The target is a DUF2294 domain-containing protein from Eubacteriales.

Target sequence: MQIGEFKQEIIRVNNKVNIEVFGQGLKSQRVEIFQDKILIIAHNNRVKMLSMVERTDNITSKIMDIALIMEFKDRFITAMEEHLGIKVLTHLKDYDPKSEISASVSILEKPVEELLPTIIVKK

Starting nanobody, numbered sequentially along its chain: QVQLVESGGGLVQAGGSLRLSCAASRRPGILIFDAWFRQAPGKEREFVAKIYAAVRLTTYGDSVKGRFTISRDNAEYLVYLQMDSLKPEDTAVYYCAALVLYIGPGEISLDIYWGQGTQVTVSS

Modelled complex:
Amino acid sequence: MQIGEFKQEIIRVNNKVNIEVFGQGLKSQRVEIFQDKILIIAHNNRVKMLSMVERTDNITSKIMDIALIMEFKDRFITAMEEHLGIKVLTHLKDYDPKSEISASVSILEKPVEELLPTIIVKK
Amino acid sequence: QVQLVESGGGLVQAGGSLRLSCAASRRPGILIFDAWFRQAPGKEREFVAKIYAAVRLTTYGDSVKGRFTISRDNAEYLVYLQMDSLKPEDTAVYYCAALVLYIGPGEISLDIYWGQGTQVTVSS
């Protein structure tokens, strides 16, 4: 697999997980690869229900954001293994509701260039 | 099938103490908080106390602050309300509640589960 194809598969996996967790697709994504690290910067529209909770109970809204990020991390790691056969050691993620920007770093076992020859897209 | 069952209600003299318990069955989804509410005859349901699942942060209604304490035993799925320095104005049906976040196919949702309530009567 070439690196451009690999980035496209990452975008597909990340968007699929976002739909599963937040009920919506990402507005945009940018994927950067640095050896054994995958950085993703994305625009995720703020879910309206979370905005409504924030206006009435800010602490509850923040706890819900944490719970959703934790669920996203678990699903993303699973999806990378199931769809690409890639083991993700950890997925570090945060979301800023004001700017609607999400950011993540995935740490892999090996540099991506060492993994590319062995990647099989599963469907 | 979340079931919440309150116990520990009853009749108590003003100035006395009472401890309510809430037993929960399995909690599907992600528990955000457990809470106590109360409703006196002819009045709207009033927030009493809540405790967040992840961080043990507690908050209280102004009328009970300093007198009531919410706590939780995670291993036993039990939520408590310790009520001290009781006043006749505390007379109400007390309900336990749980706020649960569900992540379903293509959506997220919040559900609140209620117990059936337990009567607390504070005589003067």
């Amino acid at each position: 697999m070439q690196i451009g194809e690999f980035k496209q598969e990452i975008i597909r996996v990340n968007n699929k997980v976002n739909i599963e967790v937040f009920g919506q697709g990402l507005k945009s994504q940018r994927v950067e690869i640095f050896q054994d690290k995958i950085l993703i910067i994305a625009h995720n529209n703020r879910v309206k229900m979370l905005s409504m909770v924030e206006r009435t109970d800010n602490i509850t809204s923040k706890i819900m954001d944490i719970a959703l990020i934790m669920e996203f991390k678990d699903r993303f790691i699973t999806a990378m293994e199931e769809h690409l056969g890639i083991k993700v050691l950890t997925h570090l993620k945060d979301y800023d509701p004001k700017s609607e920007i999400s950011a993540s770093v995935s740490i892999l076992e090996k540099p991506v260039e060492e993994l590319l020859p062995t990647i099989i897209v599963k469907k | 099938q979340v079931q919440l069952v309150e116990s520990g209600g009853g009749l108590v003299q003003a100035g006395g103490s009472l401890r309510l318990s809430c037993a929960a069955s399995r909690r599907p989804g992600i528990l955000i908080f457990d809470a106590w509410f109360r409703q006196a005859p002819g009045k709207e349901r009033e927030f009493v106390a809540k405790i967040y699942a992840a961080v043990r942060l507690t908050t209280y209604g102004d009328s009970v602050k300093g007198r009531f304490t919410i706590s939780r035993d995670n291993a036993e799925y039990l939520v408590y309300l310790q009520m001290d320095s009781l006043k006749p104005e505390d007379t109400a049906v007390y309900y336990c509640a749980a706020l649960v976040l569900y992540i379903g196919p293509g959506e997220i949702s919040l559900d609140i589960y209620w117990g059936q309530g337990t009567q607390v009567t504070v005589s003067s």

However plausible they look, the structures and binding effects described here are computed, not measured.

## Mutant 1: G106N

Per the model, binding after G106N moves neither up nor down relative to the template, meaning the best design so far, here the starting nanobody. G106 sits in CDR3 and only grazes target I19 and G23, and the asparagine just brushes G23. The position seems to lie at the rim of the interface, where a small polar side chain finds room but little to do.

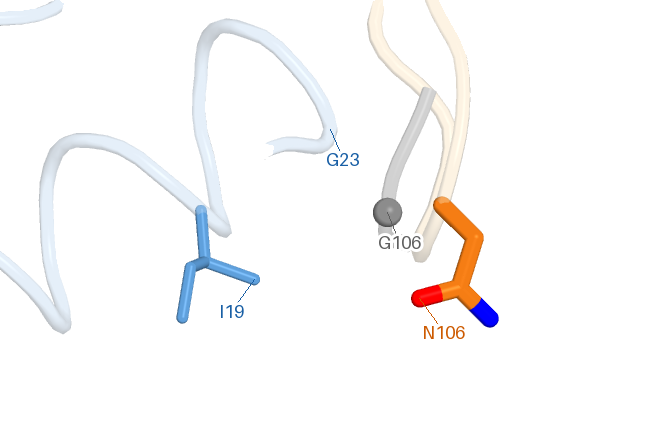
G106N near target I19 and G23, with the old residue in gray, the new one in orange and the target's residues in blue. In every panel, a dashed line is a polar contact in that particular model; the text goes by what most predictions agree on, which may be fewer bonds.

## Mutant 2: I108P

With I108P, the predicted affinity of the binder for the target rises sharply. This CDR3 isoleucine lies against target V47, M49, L50 and L68. Proline keeps V47 and L68, gives up M49 and L50, and picks up F22. Its compact ring is a good partner for an aromatic side chain, and it also restricts the backbone, so the gain may reflect both a better fit and a loop held in a useful shape. I108P goes into the template.

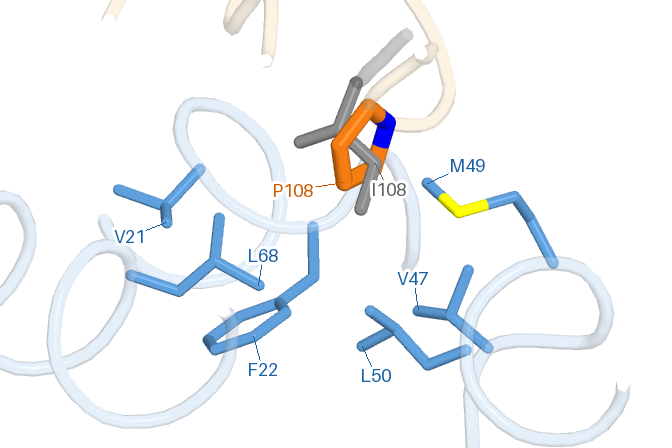
I108P among target V21, F22, V47, M49, L50 and L68.

## Mutant 3: Y52M/G106I

The binder is changed by Y52M/G106I, and what follows is a severe impairment of predicted binding. In the template, Y52 of CDR2 rests on target I59, T60 and I63 and hydrogen-bonds to T60, including its backbone, while G106 skims target F22 and G23. The mutant cannot be placed reliably on the target, so there are no new contacts to read. Methionine lacks both the ring and the hydroxyl, and isoleucine could strain a loop built around glycine; either or both may be responsible.

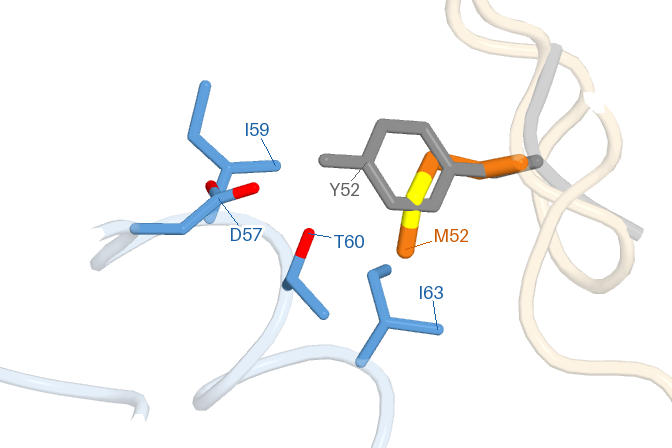
Y52M laid onto the template's pose, beside target D57, I59, T60 and I63.

## Mutant 4: S109N

The computed binding call for S109N is no change. Serine and asparagine at this CDR3 position both make only glancing contact with target M49. One small polar side chain replaces another at a site that apparently contributes little, and the template keeps its serine.

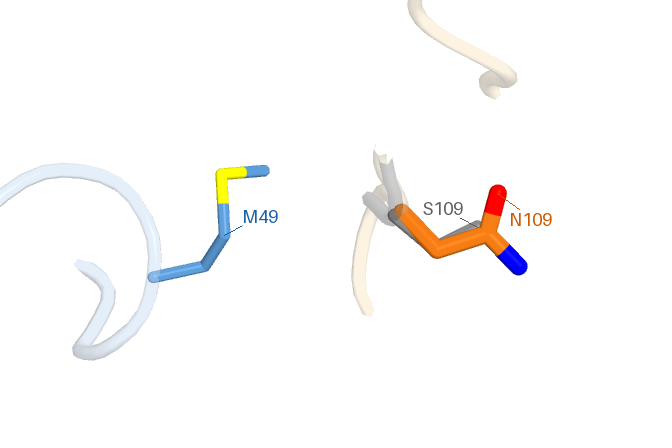
S109N next to target M49.

## Mutant 5: L101A

Binding to the target after L101A is predicted to be greatly reduced. L101 in CDR3 packs against target L68, whereas alanine no longer reaches it and only grazes target M64. The rest of the interface shifts too: binder A54, V55 and I103 gain contacts with target A67, I66 and F22, respectively. Meanwhile, binder F33 leaves target T60, Y52 loses its hydrogen bond to that residue's backbone, and I103 leaves target V21. The leucine probably both covers a hydrophobic patch and helps seat the binder.

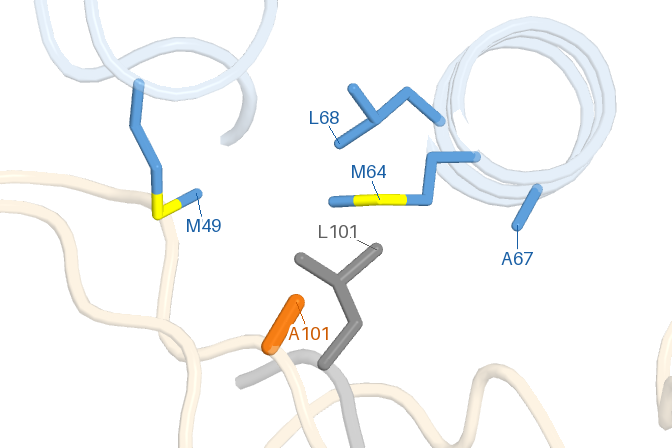
L101A with target M49, M64, A67 and L68.

## Mutant 6: Y52Q

In the model, Y52Q moves binding far below that of the template. Glutamine still hydrogen-bonds to target T60 and touches I63, but the packing on I59 and T60 and the bond to the T60 backbone are gone. A hydrogen bond alone appears insufficient here, presumably because a flexible amide cannot cover this helical surface as a broad ring does.

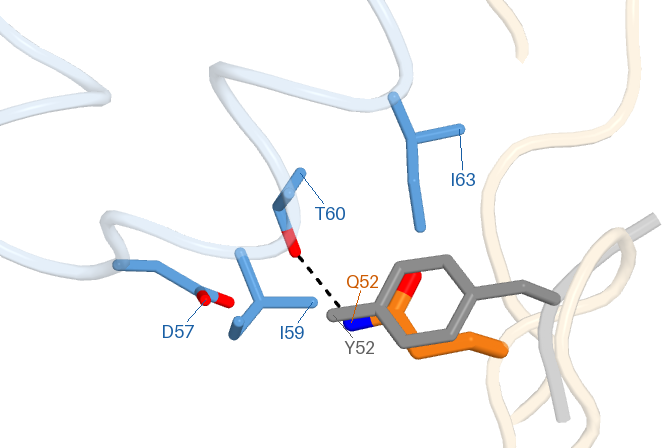
Y52Q facing target D57, I59, T60 and I63.

## Mutant 7: I103L/S109I

With I103L/S109I, both in CDR3, the expected affinity stays about where it was. I103 spans target V21, L68 and E71, while leucine retains only E71. Isoleucine at 109 loses the serine's faint touch on target M49, and binder P108 comes off target L68. These lost contacts do not explain the neutral result. Leucine may preserve enough hydrophobic bulk, or the two mutations may offset each other. Neither is carried forward.

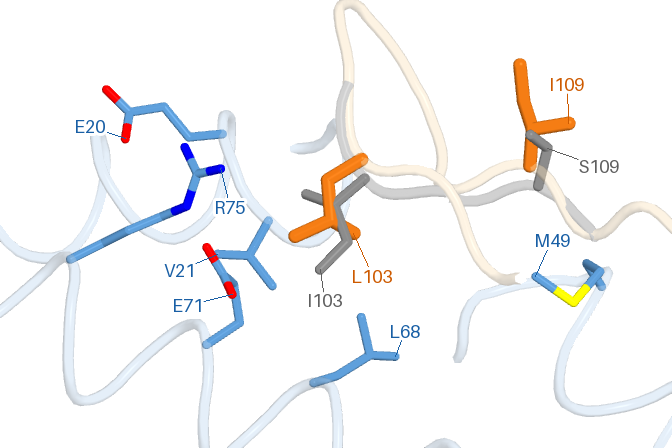
I103L/S109I with target E20, V21, M49, L68, E71 and R75.

## Mutant 8: Y52F

Changing the binder by Y52F impairs modelled binding. Phenylalanine keeps the packing on target I59, T60 and I63, but without the hydroxyl it makes no hydrogen bonds to T60. The penalty is smaller than for glutamine, which suggests that the ring provides much of the tyrosine's value and the hydroxyl adds to it. Y52 stays.

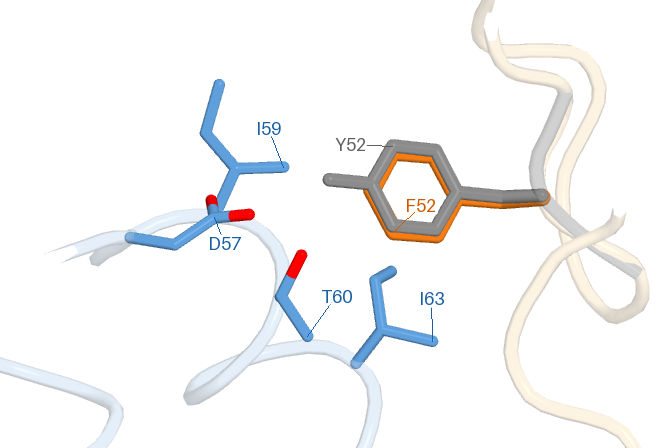
Y52F alongside target D57, I59, T60 and I63.

## Mutant 9: F33Y/A53P

The prediction for F33Y/A53P is a gain in binding. At position 33 in CDR1, tyrosine lies against target T60 just as phenylalanine does, and at 53 in CDR2 neither alanine nor proline makes a lasting contact with the target. The contacts therefore offer no explanation. Proline might stiffen the loop next to binder Y52, or the new hydroxyl might suit a partly exposed site, but the two effects cannot be separated. Both mutations join I108P in the template.

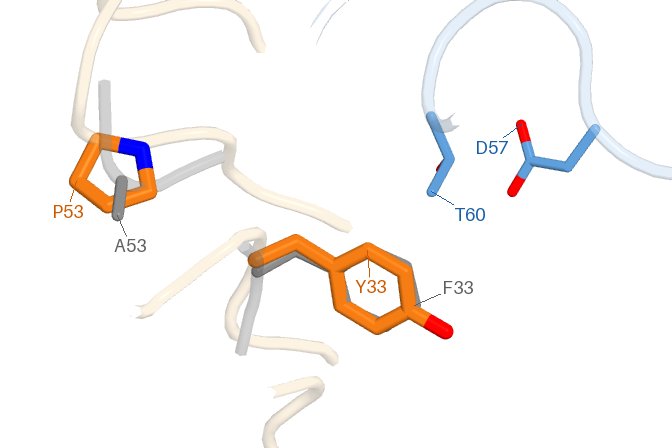
F33Y/A53P with target D57 and T60.

## Mutant 10: L57A

Binding after L57A is computed to be essentially unchanged. In the current template this CDR2 leucine only brushes target I59, and alanine makes no consistent contact. The same truncation is costly at binder position 101, so a leucine's worth seems to depend on how closely it is packed. The template retains L57.

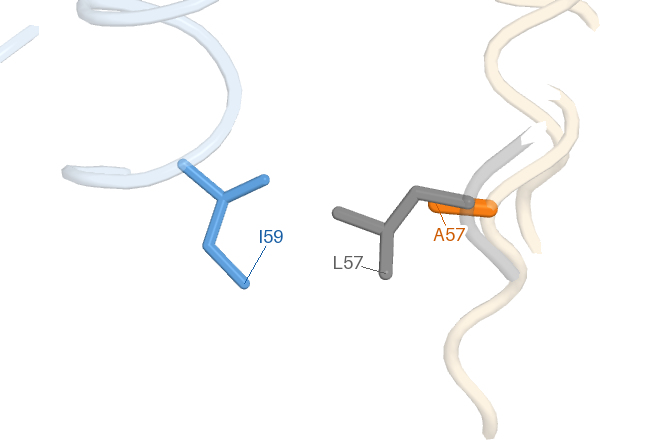
L57A near target I59.

## Mutant 11: I32M

According to the model, I32M leaves binding level with the template. I32 in CDR1 contacts target M64, and the longer methionine reaches T60 and I63 as well. Binder Y52 trades a hydrogen bond to target T60 for a bond and packing with target D57, and binder L57 settles on target I59. However, binder Y33 and L101 lose their packing on target T60 and L68, respectively. Gains and losses plausibly cancel, and the mutation is not kept.

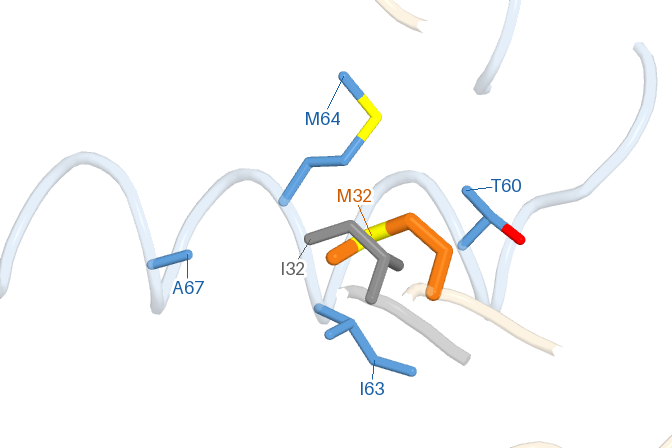
I32M against target T60, I63, M64 and A67.

## Mutant 12: I32W

With I32W, predicted affinity falls steeply. Where the template has isoleucine resting on target M64, the mutant yields no trustworthy bound arrangement at all. Since flexible methionine is tolerated, the likeliest reading is that a large, rigid indole does not fit between CDR1 and the target helix.

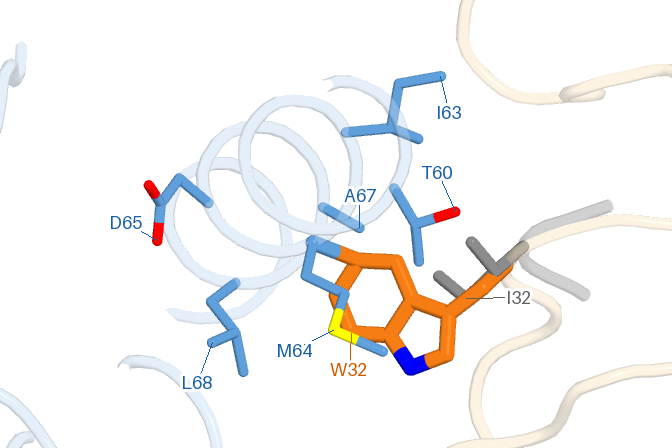
I32W with target T60, I63, M64, D65, A67 and L68.

## Mutant 13: P108I/I112L

The binder receives P108I/I112L in CDR3, and modelled binding suffers badly. In this template P108 sits against target F22 and L68; the restored isoleucine keeps L68 but contacts M49 instead of F22. Neither residue at 112 engages the target steadily. A contribution from I112L cannot be excluded, but the result mirrors the large gain from I108P alone and points to the loss of proline.

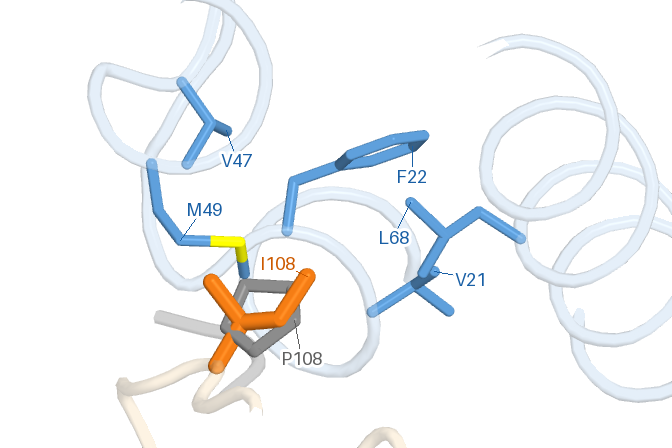
P108I among target V21, F22, V47, M49 and L68.

## Mutant 14: I103Q

The computed verdict on I103Q is a large loss of binding. Glutamine keeps the isoleucine's contacts with target V21 and E71 but not L68. Binder P108 also loses target L68, while binder L101 gains target M64. Both L68 contacts also disappear in the neutral I103L/S109I mutant, so their loss is not a sufficient explanation. Polarity is the more likely problem, since an amide pays to shed its water and here gains no hydrogen bond to the target in return.

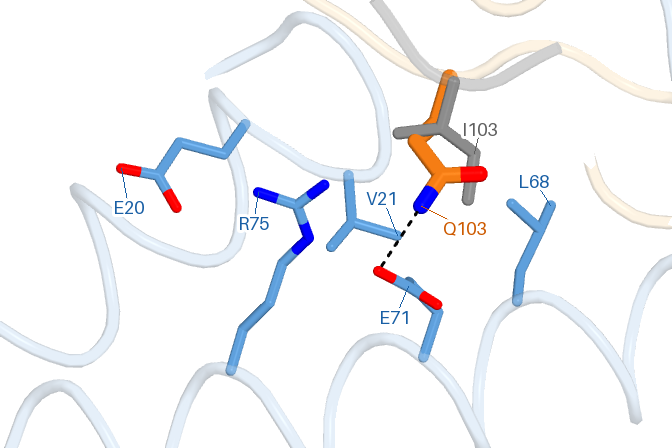
I103Q beside target E20, V21, L68, E71 and R75.

## Mutant 15: L110A

Binding to the target after L110A is predicted to improve. L110 in CDR3 touches target M49 and M64, and alanine keeps only M49. Binder L99 now packs against target M64, and binder I32 adds a contact with target I63. The leucine may be more bulk than this spot comfortably holds, so that trimming it lets other side chains settle closer. L110A enters the template.

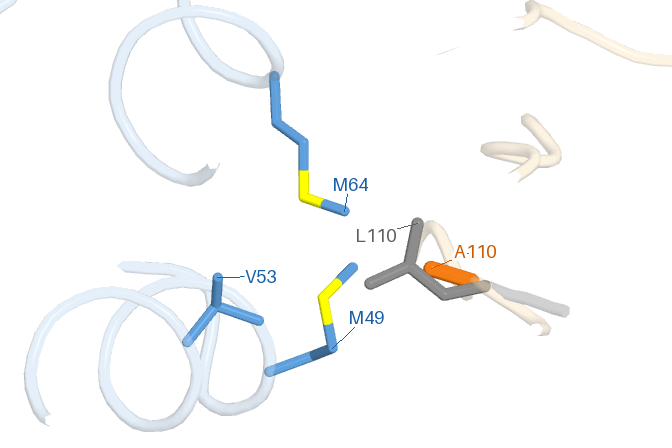
L110A with target M49, V53 and M64.

## Mutant 16: L101Y

Per the model, L101Y moves binding downward from the new template. Leucine lies on target M64 and L68; tyrosine keeps L68, exchanges M64 for M49, and hydrogen-bonds to the backbone of target V21. Binder I30, A54 and V55 gain contacts with target E71, A67 and I66, but binder I32, L99 and I103 lose theirs with target I63, M64 and L68, respectively. As with alanine at this position, the binder seems to shift its seating, and the new hydrogen bond apparently cannot repay the disturbed packing.

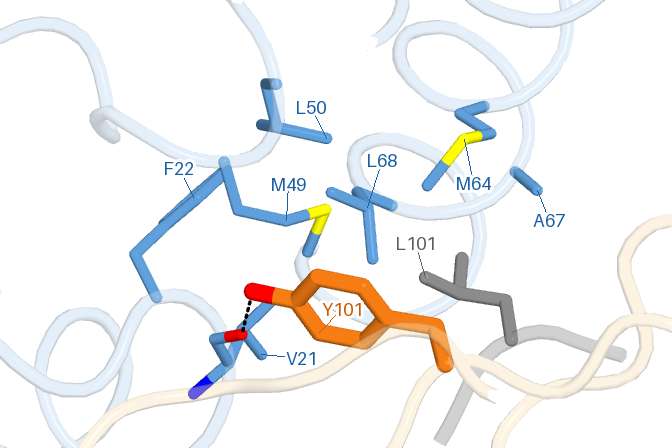
L101Y surrounded by target V21, F22, M49, L50, M64, A67 and L68.

## Mutant 17: T58P/P108R

With T58P/P108R, the expected affinity falls. Position 58 in CDR2 has no stable target contact before or after. At 108, proline contacts target F22, V47 and L68, whereas arginine keeps F22 and V47, loses L68, and both packs on V21 and hydrogen-bonds to its backbone. A flexible, charged residue is probably a poor substitute for proline on this hydrophobic patch, although T58P could also distort CDR2. Neither mutation is kept.

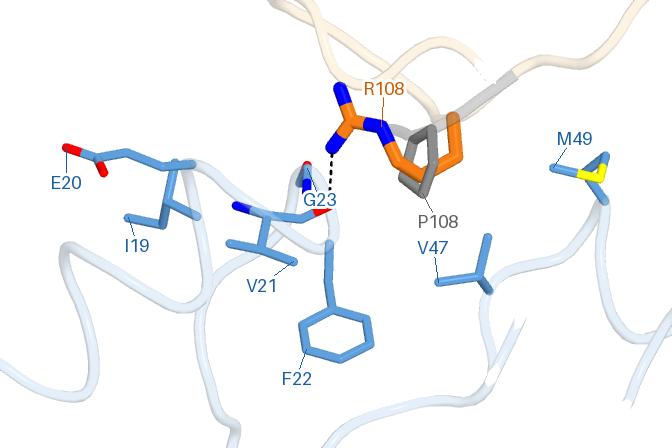
P108R with target I19, E20, V21, F22, G23, V47 and M49.

## The final design

The best design carries F33Y/A53P/I108P/L110A. It is predicted to bind far better than the starting nanobody, and its interface is modelled with confidence.

Final sequence: QVQLVESGGGLVQAGGSLRLSCAASRRPGILIYDAWFRQAPGKEREFVAKIYPAVRLTTYGDSVKGRFTISRDNAEYLVYLQMDSLKPEDTAVYYCAALVLYIGPGEPSADIYWGQGTQVTVSS

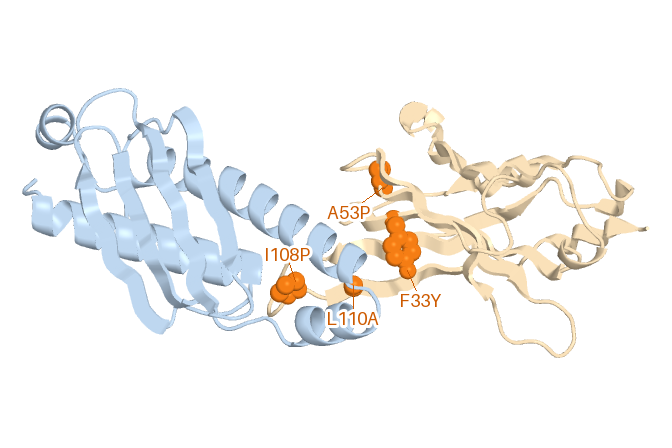
The whole final complex, with the target in pale blue, the binder in pale orange and the side chains that differ from the start as orange spheres.

## What this target wants from a binder

The predictions favor a closely fitted hydrophobic surface over the target's helical I59, T60, I63, M64 and L68, extending to V21, F22, V47 and M49. In the binder's CDR3, that means proline at 108 against target F22, V47 and L68, leucine at 101 on target M64 and L68, and an aliphatic residue such as isoleucine at 103. Alanine is preferred to leucine at 110, with binder L99 then meeting target M64.

In CDR2 they favor tyrosine at 52, apparently for both its ring and its hydroxyl, and in CDR1 isoleucine or methionine at 32. Binder Y33 and P53 are supported only as a pair. The salt bridge from binder K50 to target D57 and the packing of binder V55 on target I63 appear in both the starting and final designs, but no mutant tests them.

The predictions argue against replacing binder Y52 or P108, shrinking L101 to alanine or enlarging it to tyrosine, and placing glutamine at 103 or tryptophan at 32. The peripheral mutations L57A, G106N and S109N make little difference. Overall, side chains sized to the hydrophobic surface fare better in the model than added bulk or new hydrogen bonds that come at the expense of packing.